The target is urease subunit beta from Nocardia, possibly just one domain of it: MIPGEYRLSDEPLPGGDRGAHVSVVMVNTGDRPIQVGSHLHLPEANAALEFDRAATEGCHLDIPAGTSIRFEPGVSRTVACARFGGRR

The starting nanobody, numbered sequentially along its chain: QVQLQESGGGLVQPGGSLRLSCAASGSTSSIRIMGWYRQVPGKERELVATIKGDGAKIFADSARGRFTISRGNAKNTVYLQMNNLKPEDTAVYYCWSLSRLRGVTETWGQGTQVTVSS

Co-folded model of the target and the binder:
């Protein structure tokens, strides 16, 4: 079960045949805050941030451009990711 | 898969103590981190404390100085000792684990209610 997986008012996305975004768990395993910007290619994120990096190849956070997510030490968040160059 | 079973919740007076236990089963050799989150109805789950396999611990500010986290001799059990409890600590407490199954996977227990009456 992935907390926050549902978007506010939207139905689940149409099947994955249109280029899906993926949700992944990210955990800050370090003792300092980690900030992840909206345009970062996710496999390149700070090494102390634990997540399935292979699943995020070619992806960035699915958040408004110019914003970021801050992960306090020890925090786990499930985040939505989108492919570069396409949102469907 | 990893499964988590919590125990130790209940009703306690302000200033009292409770010890929560969490036993992991299944693919436990893949577990890298275990810990506790809590949730007050209508709010998001928040971190309480985590402990890594090497013993490193992280606590949320709300747990500062009052809670401790430890592993049992059976490597797949973690404990949250909660002291000097306050009404604000009333919540459902969830055991949580992070494992390296299929990349990175988190697992949640079903939760145990802690109620601190004032």
């Amino acid at each position: 079960m992935i907390p926050g997986e549902y978007r506010l008012s939207d139905e689940p996305l149409p099947g994955g045949d249109r280029g899906a975004h993926v949700s992944v768990v990210m955990v800050n395993t370090g003792d300092r805050p980690i900030q992840v910007g909206s345009h970062l290619h996710l496999p390149e994120a700070n090494a102390a941030l634990e997540f399935d990096r292979a699943a995020t190849e070619g992806c960035h956070l699915d958040i408004p451009a110019g914003t970021s997510i801050r992960f306090e030490p020890g925090v786990s968040r499930t985040v939505a990711c989108a492919r570069f160059g396409g949102r469907r | 898969q990893v499964q988590l079973q919590e125990s130790g919740g209940g009703l306690v007076q302000p200033g009292g103590s409770l010890r929560l236990s969490c036993a992991a089963s299944g693919s436990t050799s893949s577990i890298r981190i275990m810990g506790w989150y809590r949730q007050v109805p209508g709010k998001e789950r928040e971190l309480v404390a985590t402990i890594k396999g090497d013993g490193a611990k992280i606590f949320a500010d709300s747990a500062r100085g009052r809670f401790t986290i430890s592993r049992g001799n059976a490597k797949n059990t973690v404990y949250l000792q909660m002291n000097n409890l306050k009404p604000e600590d009333t919540a459902v407490y969830y055991c949580w684990s992070l494992s390296r199954l299929r990349g990175v996977t988190e697992t949640w227990g079903q939760g145990t209610q802690v109620t601190v009456s004032s």

Nothing here was measured; all structures and effects on binding are computed predictions.

What do the binder edits I58A and V104L do together? They are predicted to destabilize the complex. I58 in CDR2 grazes target G30, and V104 in CDR3 rests on target F51. The variant has no reliable pose, and neither edit can be singled out.

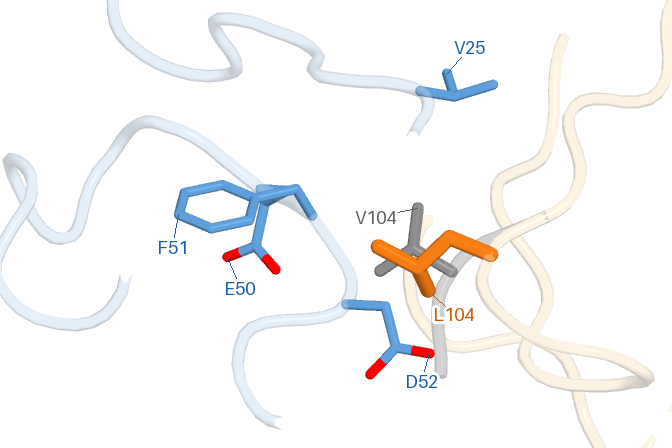
V104L near target E50, F51 and D52, with the old side chain gray, the new one orange and target residues blue, as in the other close-ups. These views use one predicted model apiece and draw its polar contacts as dashes; some don't hold up in repeat predictions, and the text doesn't count them.

How about L98N with E106F, both in CDR3? This design is predicted to destabilize the complex greatly, and its placement is uncertain. L98 lies against target V27 and E50, while E106 meets target V25 and hydrogen-bonds to S76. Asparagine is less hydrophobic than leucine, and phenylalanine cannot keep that bond, so either could hurt.

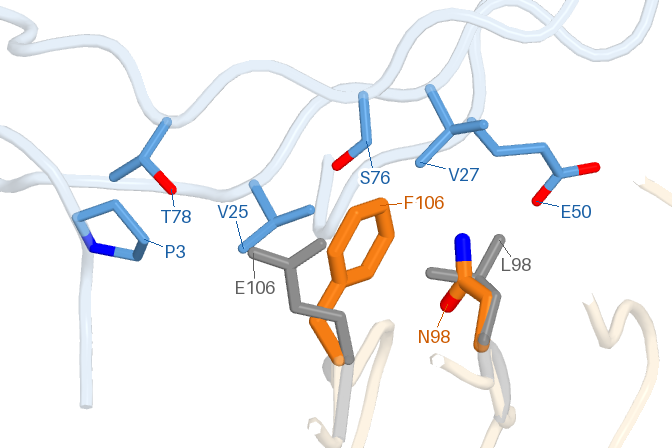
L98N and E106F laid onto the earlier pose, near target V25, V27, E50 and S76.

What happens with V104F alone? The model predicts a less stable complex. Valine's contact with target F51 gives way to no dependable pose, so the contacts leave the cause open.

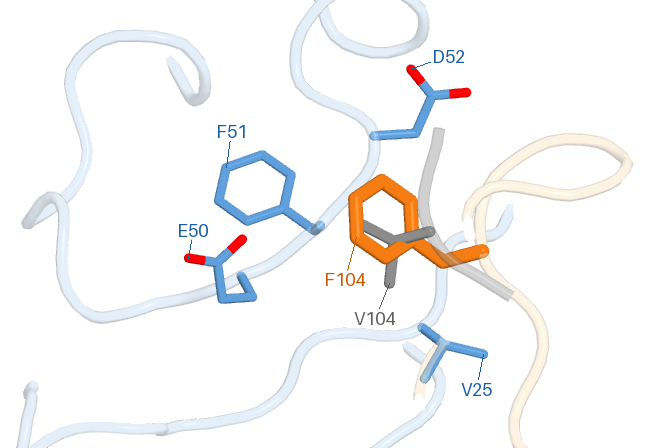
V104F near target E50, F51 and D52.

Does G103R in CDR3 matter? Predicted stability is essentially unchanged. Arginine could pair with the acidic target D52, but it only brushes that residue, as glycine does. The starting sequence remains the parent sequence.

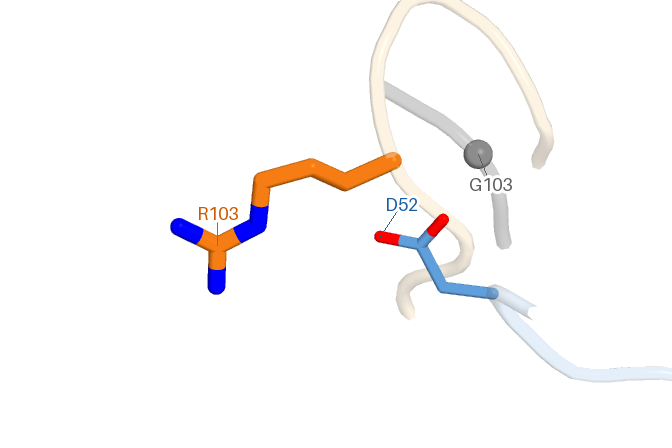
G103R beside target D52.

And L98W together with G103R? The pair is predicted to stabilize the complex. Tryptophan keeps leucine's contacts with target V27 and E50, reaches V25 and hydrogen-bonds to E50. Its broad ring and NH group seem suited to hydrophobic residues bordering an acid. R103 still only skims target D52 and makes little difference alone, so W98 probably supplies the gain. Both edits enter the parent sequence.

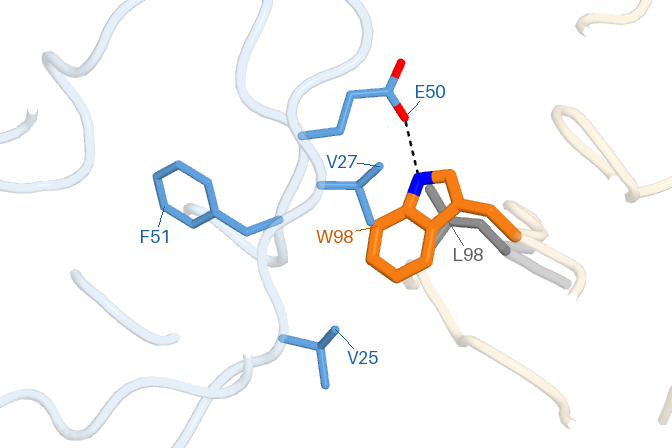
L98W among target V25, V27, E50 and F51.

What comes of I33V with I58A? A large destabilization is predicted. In the current parent sequence, I33 in CDR1 sits against target T29, and I58 covers target P73 and G74. Both edits remove hydrophobic bulk, which may explain why no clear pose emerges.

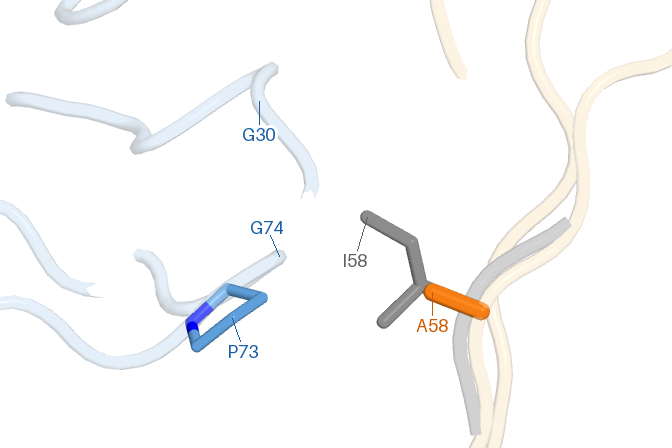
I58A laid onto the earlier pose, near target G30, P73 and G74.

How do I33R and I58T fare at those positions? They are predicted to destabilize the complex severely, leaving its arrangement uncertain. The edits put a charge where the binder meets target T29 and a hydroxyl where it meets P73 and G74, possibly spoiling nonpolar packing at either site.

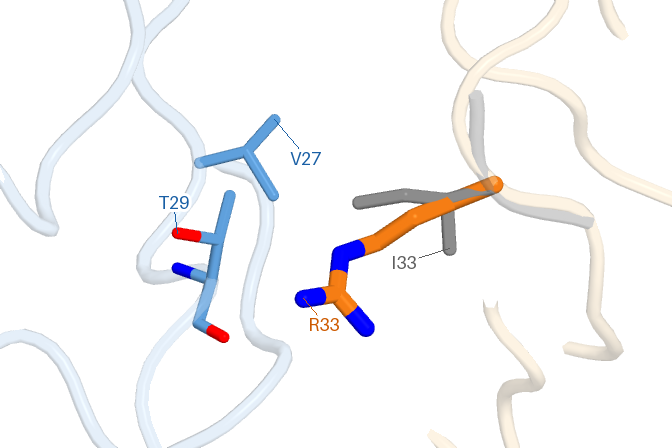
I33R laid onto the earlier pose, near target V27 and T29.

What about K52L with R103H? The predicted complex is far less stable, with no trustworthy pose. Binder K52 in CDR2 lies along target T29 and hydrogen-bonds to its backbone, which a leucine side chain cannot do. R103 has only a glancing contact with target D52 to lose, but the edits are not tested apart.

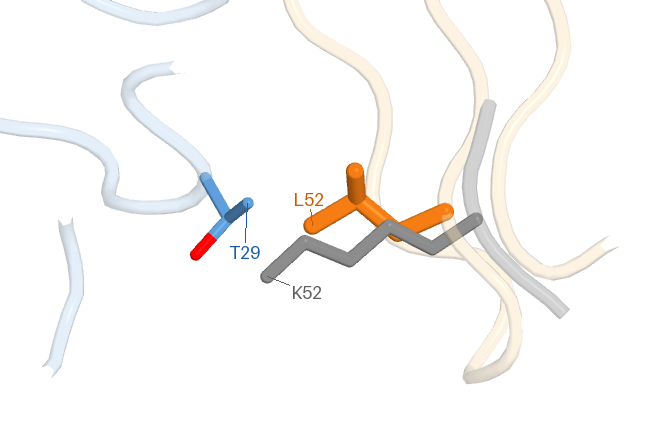
K52L laid onto the earlier pose, beside target T29.

What is the effect of I33L and E106T? Together they are predicted to destabilize the complex strongly. Leucine changes the shape presented to target T29, and threonine may be too short to match glutamate's contacts with target V25 and S76. Without a settled pose, both explanations are tentative.

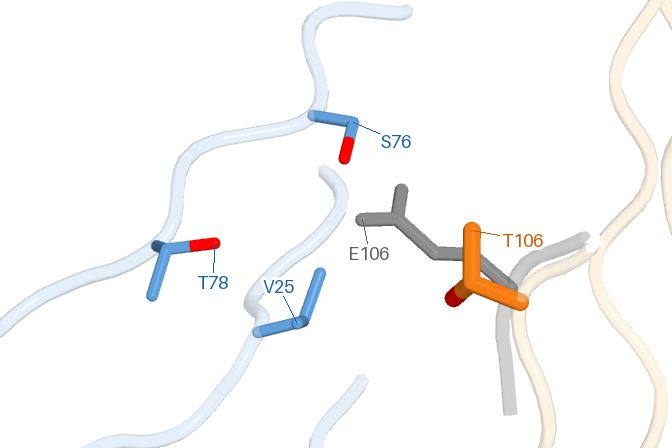
E106T laid onto the earlier pose, near target V25, S76 and T78.

Where do I58V and W98L lead? The model expects them to destabilize the complex. The binder shifts, and V58 meets target G30 and D31 instead of P73 and G74. L98 still touches target E50 but lacks tryptophan's hydrogen bond and its contacts with V25 and V27. Binder K52 leaves target T29, and framework Y37 loses its bond to the backbone of target S76. New contacts, from Y37 to target G74 and from E106 to target V27, apparently do not compensate.

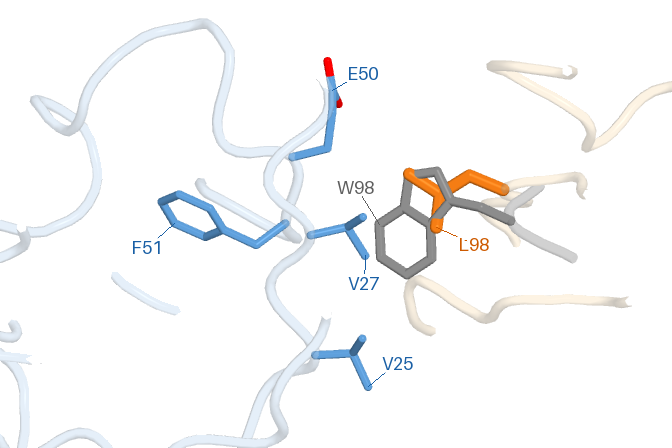
W98L among target V25, V27, E50 and F51.

What does I33V do by itself? It is predicted to destabilize the complex greatly, and the binder can no longer be placed reliably. Valine is just one carbon smaller, suggesting that the fit against target T29 depends on isoleucine's exact shape. This edit could alone account for the earlier result with I58A.

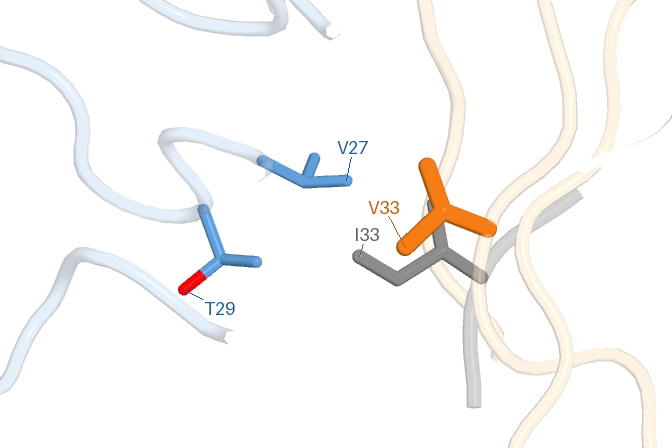
I33V near target V27 and T29.

How does the CDR2 pair K52R and G55R perform? The prediction is a much less stable complex with an unresolved pose. Arginine keeps the charge of K52 but may not reproduce its bond to the backbone of target T29. G55 has no lasting target contact, though replacing a glycine could strain the loop.

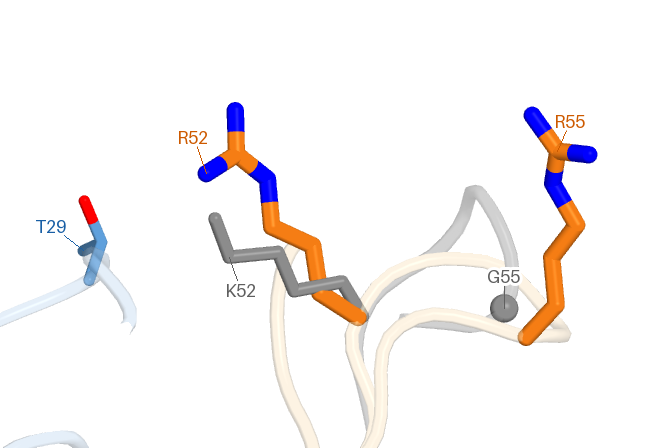
K52R and G55R laid onto the earlier pose, near target T29.

What if the edit is V104P? It is predicted to stabilize the complex. Proline lies against target F51 and D52, as valine does in the parent sequence, and neighboring R103 now settles onto D52. Proline's rigidity may hold CDR3 in a helpful shape. P104 is carried forward.

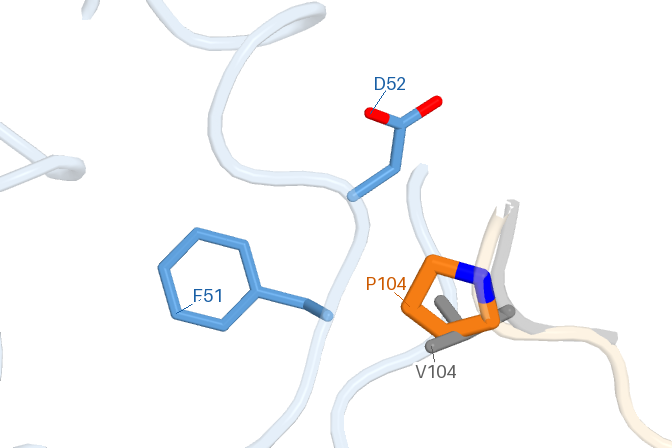
V104P beside target F51 and D52.

What follows from P104F with T105Y? This design is predicted to stabilize the complex further, and becomes the parent sequence. F104 keeps the contacts with target F51 and D52, extends to E50 and makes a backbone hydrogen bond to D52, although binder Y37 loses a bond to the backbone of target G74. Neither T105 nor Y105 contacts the target consistently, yet an indirect role is possible. Since V104F is unfavorable in the starting sequence, the ring's value seems to depend on its surroundings, now including W98, R103 and Y105.

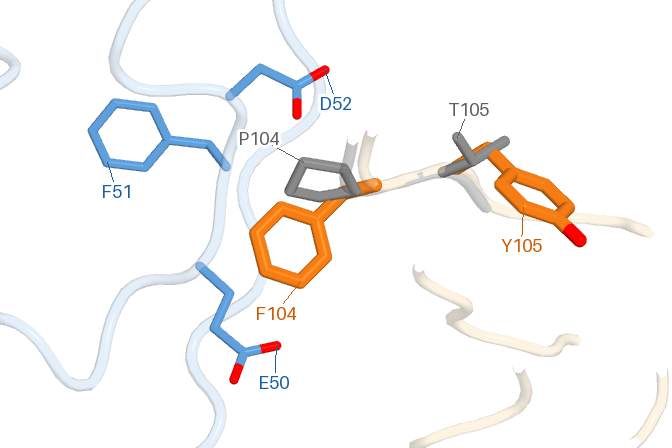
P104F and T105Y near target E50, F51 and D52.

How do R32I and R103G affect things? A sharp destabilization is predicted. R32 in CDR1 forms a salt bridge with target E50, which isoleucine scarcely reaches. G103 gives up arginine's contact with target D52, and F104 loses its backbone bond there. Removing positive charges beside these acids is a plausible cause, though each edit's share is unknown.

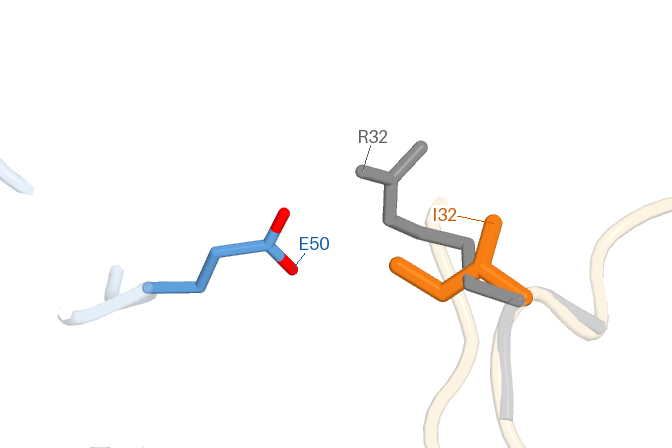
R32I beside target E50.

What does F104Y change? It is predicted to leave stability about where it is. Tyrosine keeps the contacts with target E50, F51 and D52 and the backbone bond, while its hydroxyl adds no evident interaction. The parent sequence retains F104.

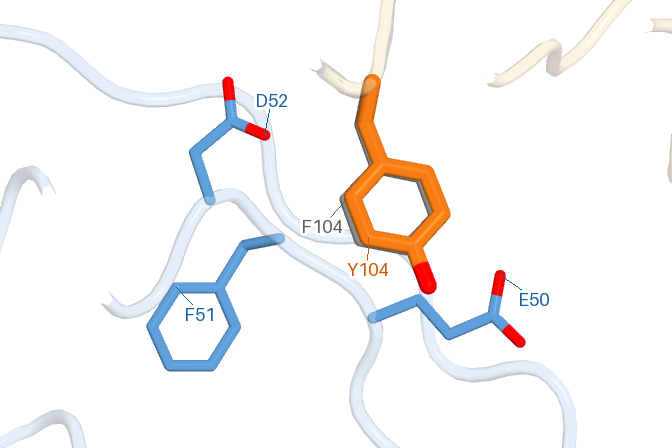
F104Y near target E50, F51 and D52, with the old binder laid onto the new pose.

What about combining I33V and W98L? They are predicted to destabilize the complex heavily, and no convincing pose forms. The edits shrink the side chain at target T29 and remove the ring that spans target V25, V27 and E50. Given the earlier result for I33V alone, the contribution of W98L is unclear.

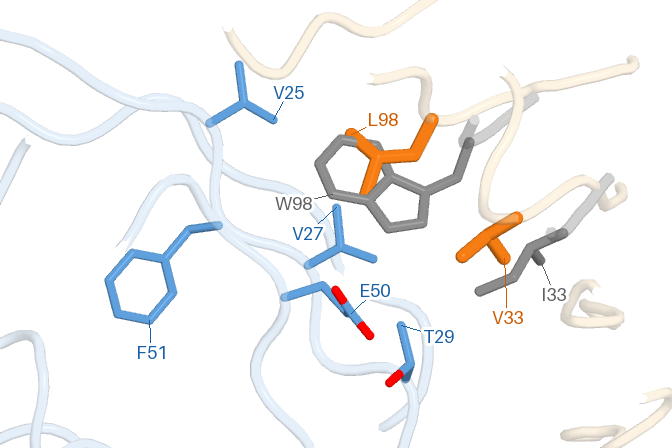
I33V and W98L near target V25, V27, T29, E50 and F51.

And F104I? The model predicts a large loss of stability. Isoleucine keeps only the contact with target F51, losing E50, D52 and the backbone bond. The pose shifts, taking I33 off target T29 and R103 off target D52. In this setting, a flat ring appears to provide something that a branched hydrophobic side chain does not.

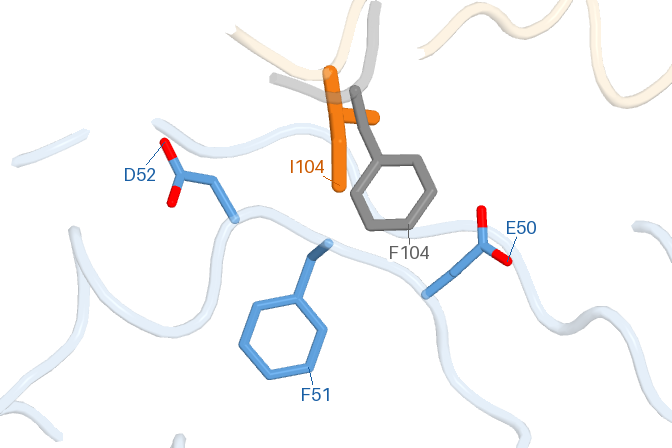
F104I near target E50, F51 and D52.

The best design overall carries L98W, G103R, V104F and T105Y. It is predicted to form a far more stable complex than the start, with a confidently modelled interface: QVQLQESGGGLVQPGGSLRLSCAASGSTSSIRIMGWYRQVPGKERELVATIKGDGAKIFADSARGRFTISRGNAKNTVYLQMNNLKPEDTAVYYCWSWSRLRRFYETWGQGTQVTVSS

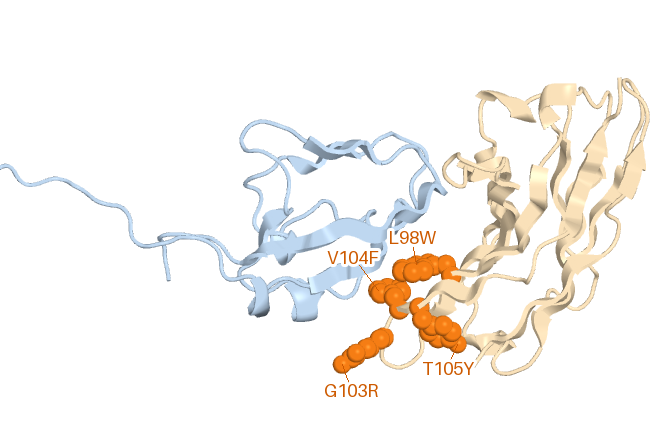
The whole final complex, with the target pale blue, the binder pale orange and side chains that differ from the start as orange spheres.

For this target, the predictions favor aromatic and basic side chains around its E50, F51 and D52. Binder W98 spans target V25 and V27 and hydrogen-bonds to E50. Phenylalanine or tyrosine at binder position 104 covers E50 through D52, at least alongside W98, R103 and Y105. Binder R32 supplies the salt bridge to E50, and R103 lies against D52.

Elsewhere, they favor keeping the original fit: binder I33 and K52 at target T29, I58 over target P73 and G74, and E106 at target V25 and S76. Binder Y37, L47 and W96 also meet the target strand from G74 to S76, but are never varied. The clearest edits to avoid are trimming I33 to valine and replacing the final F104 with isoleucine. Shrinking W98 or I58, or replacing R32, K52 or E106, also looks unfavorable, though that evidence comes from paired edits.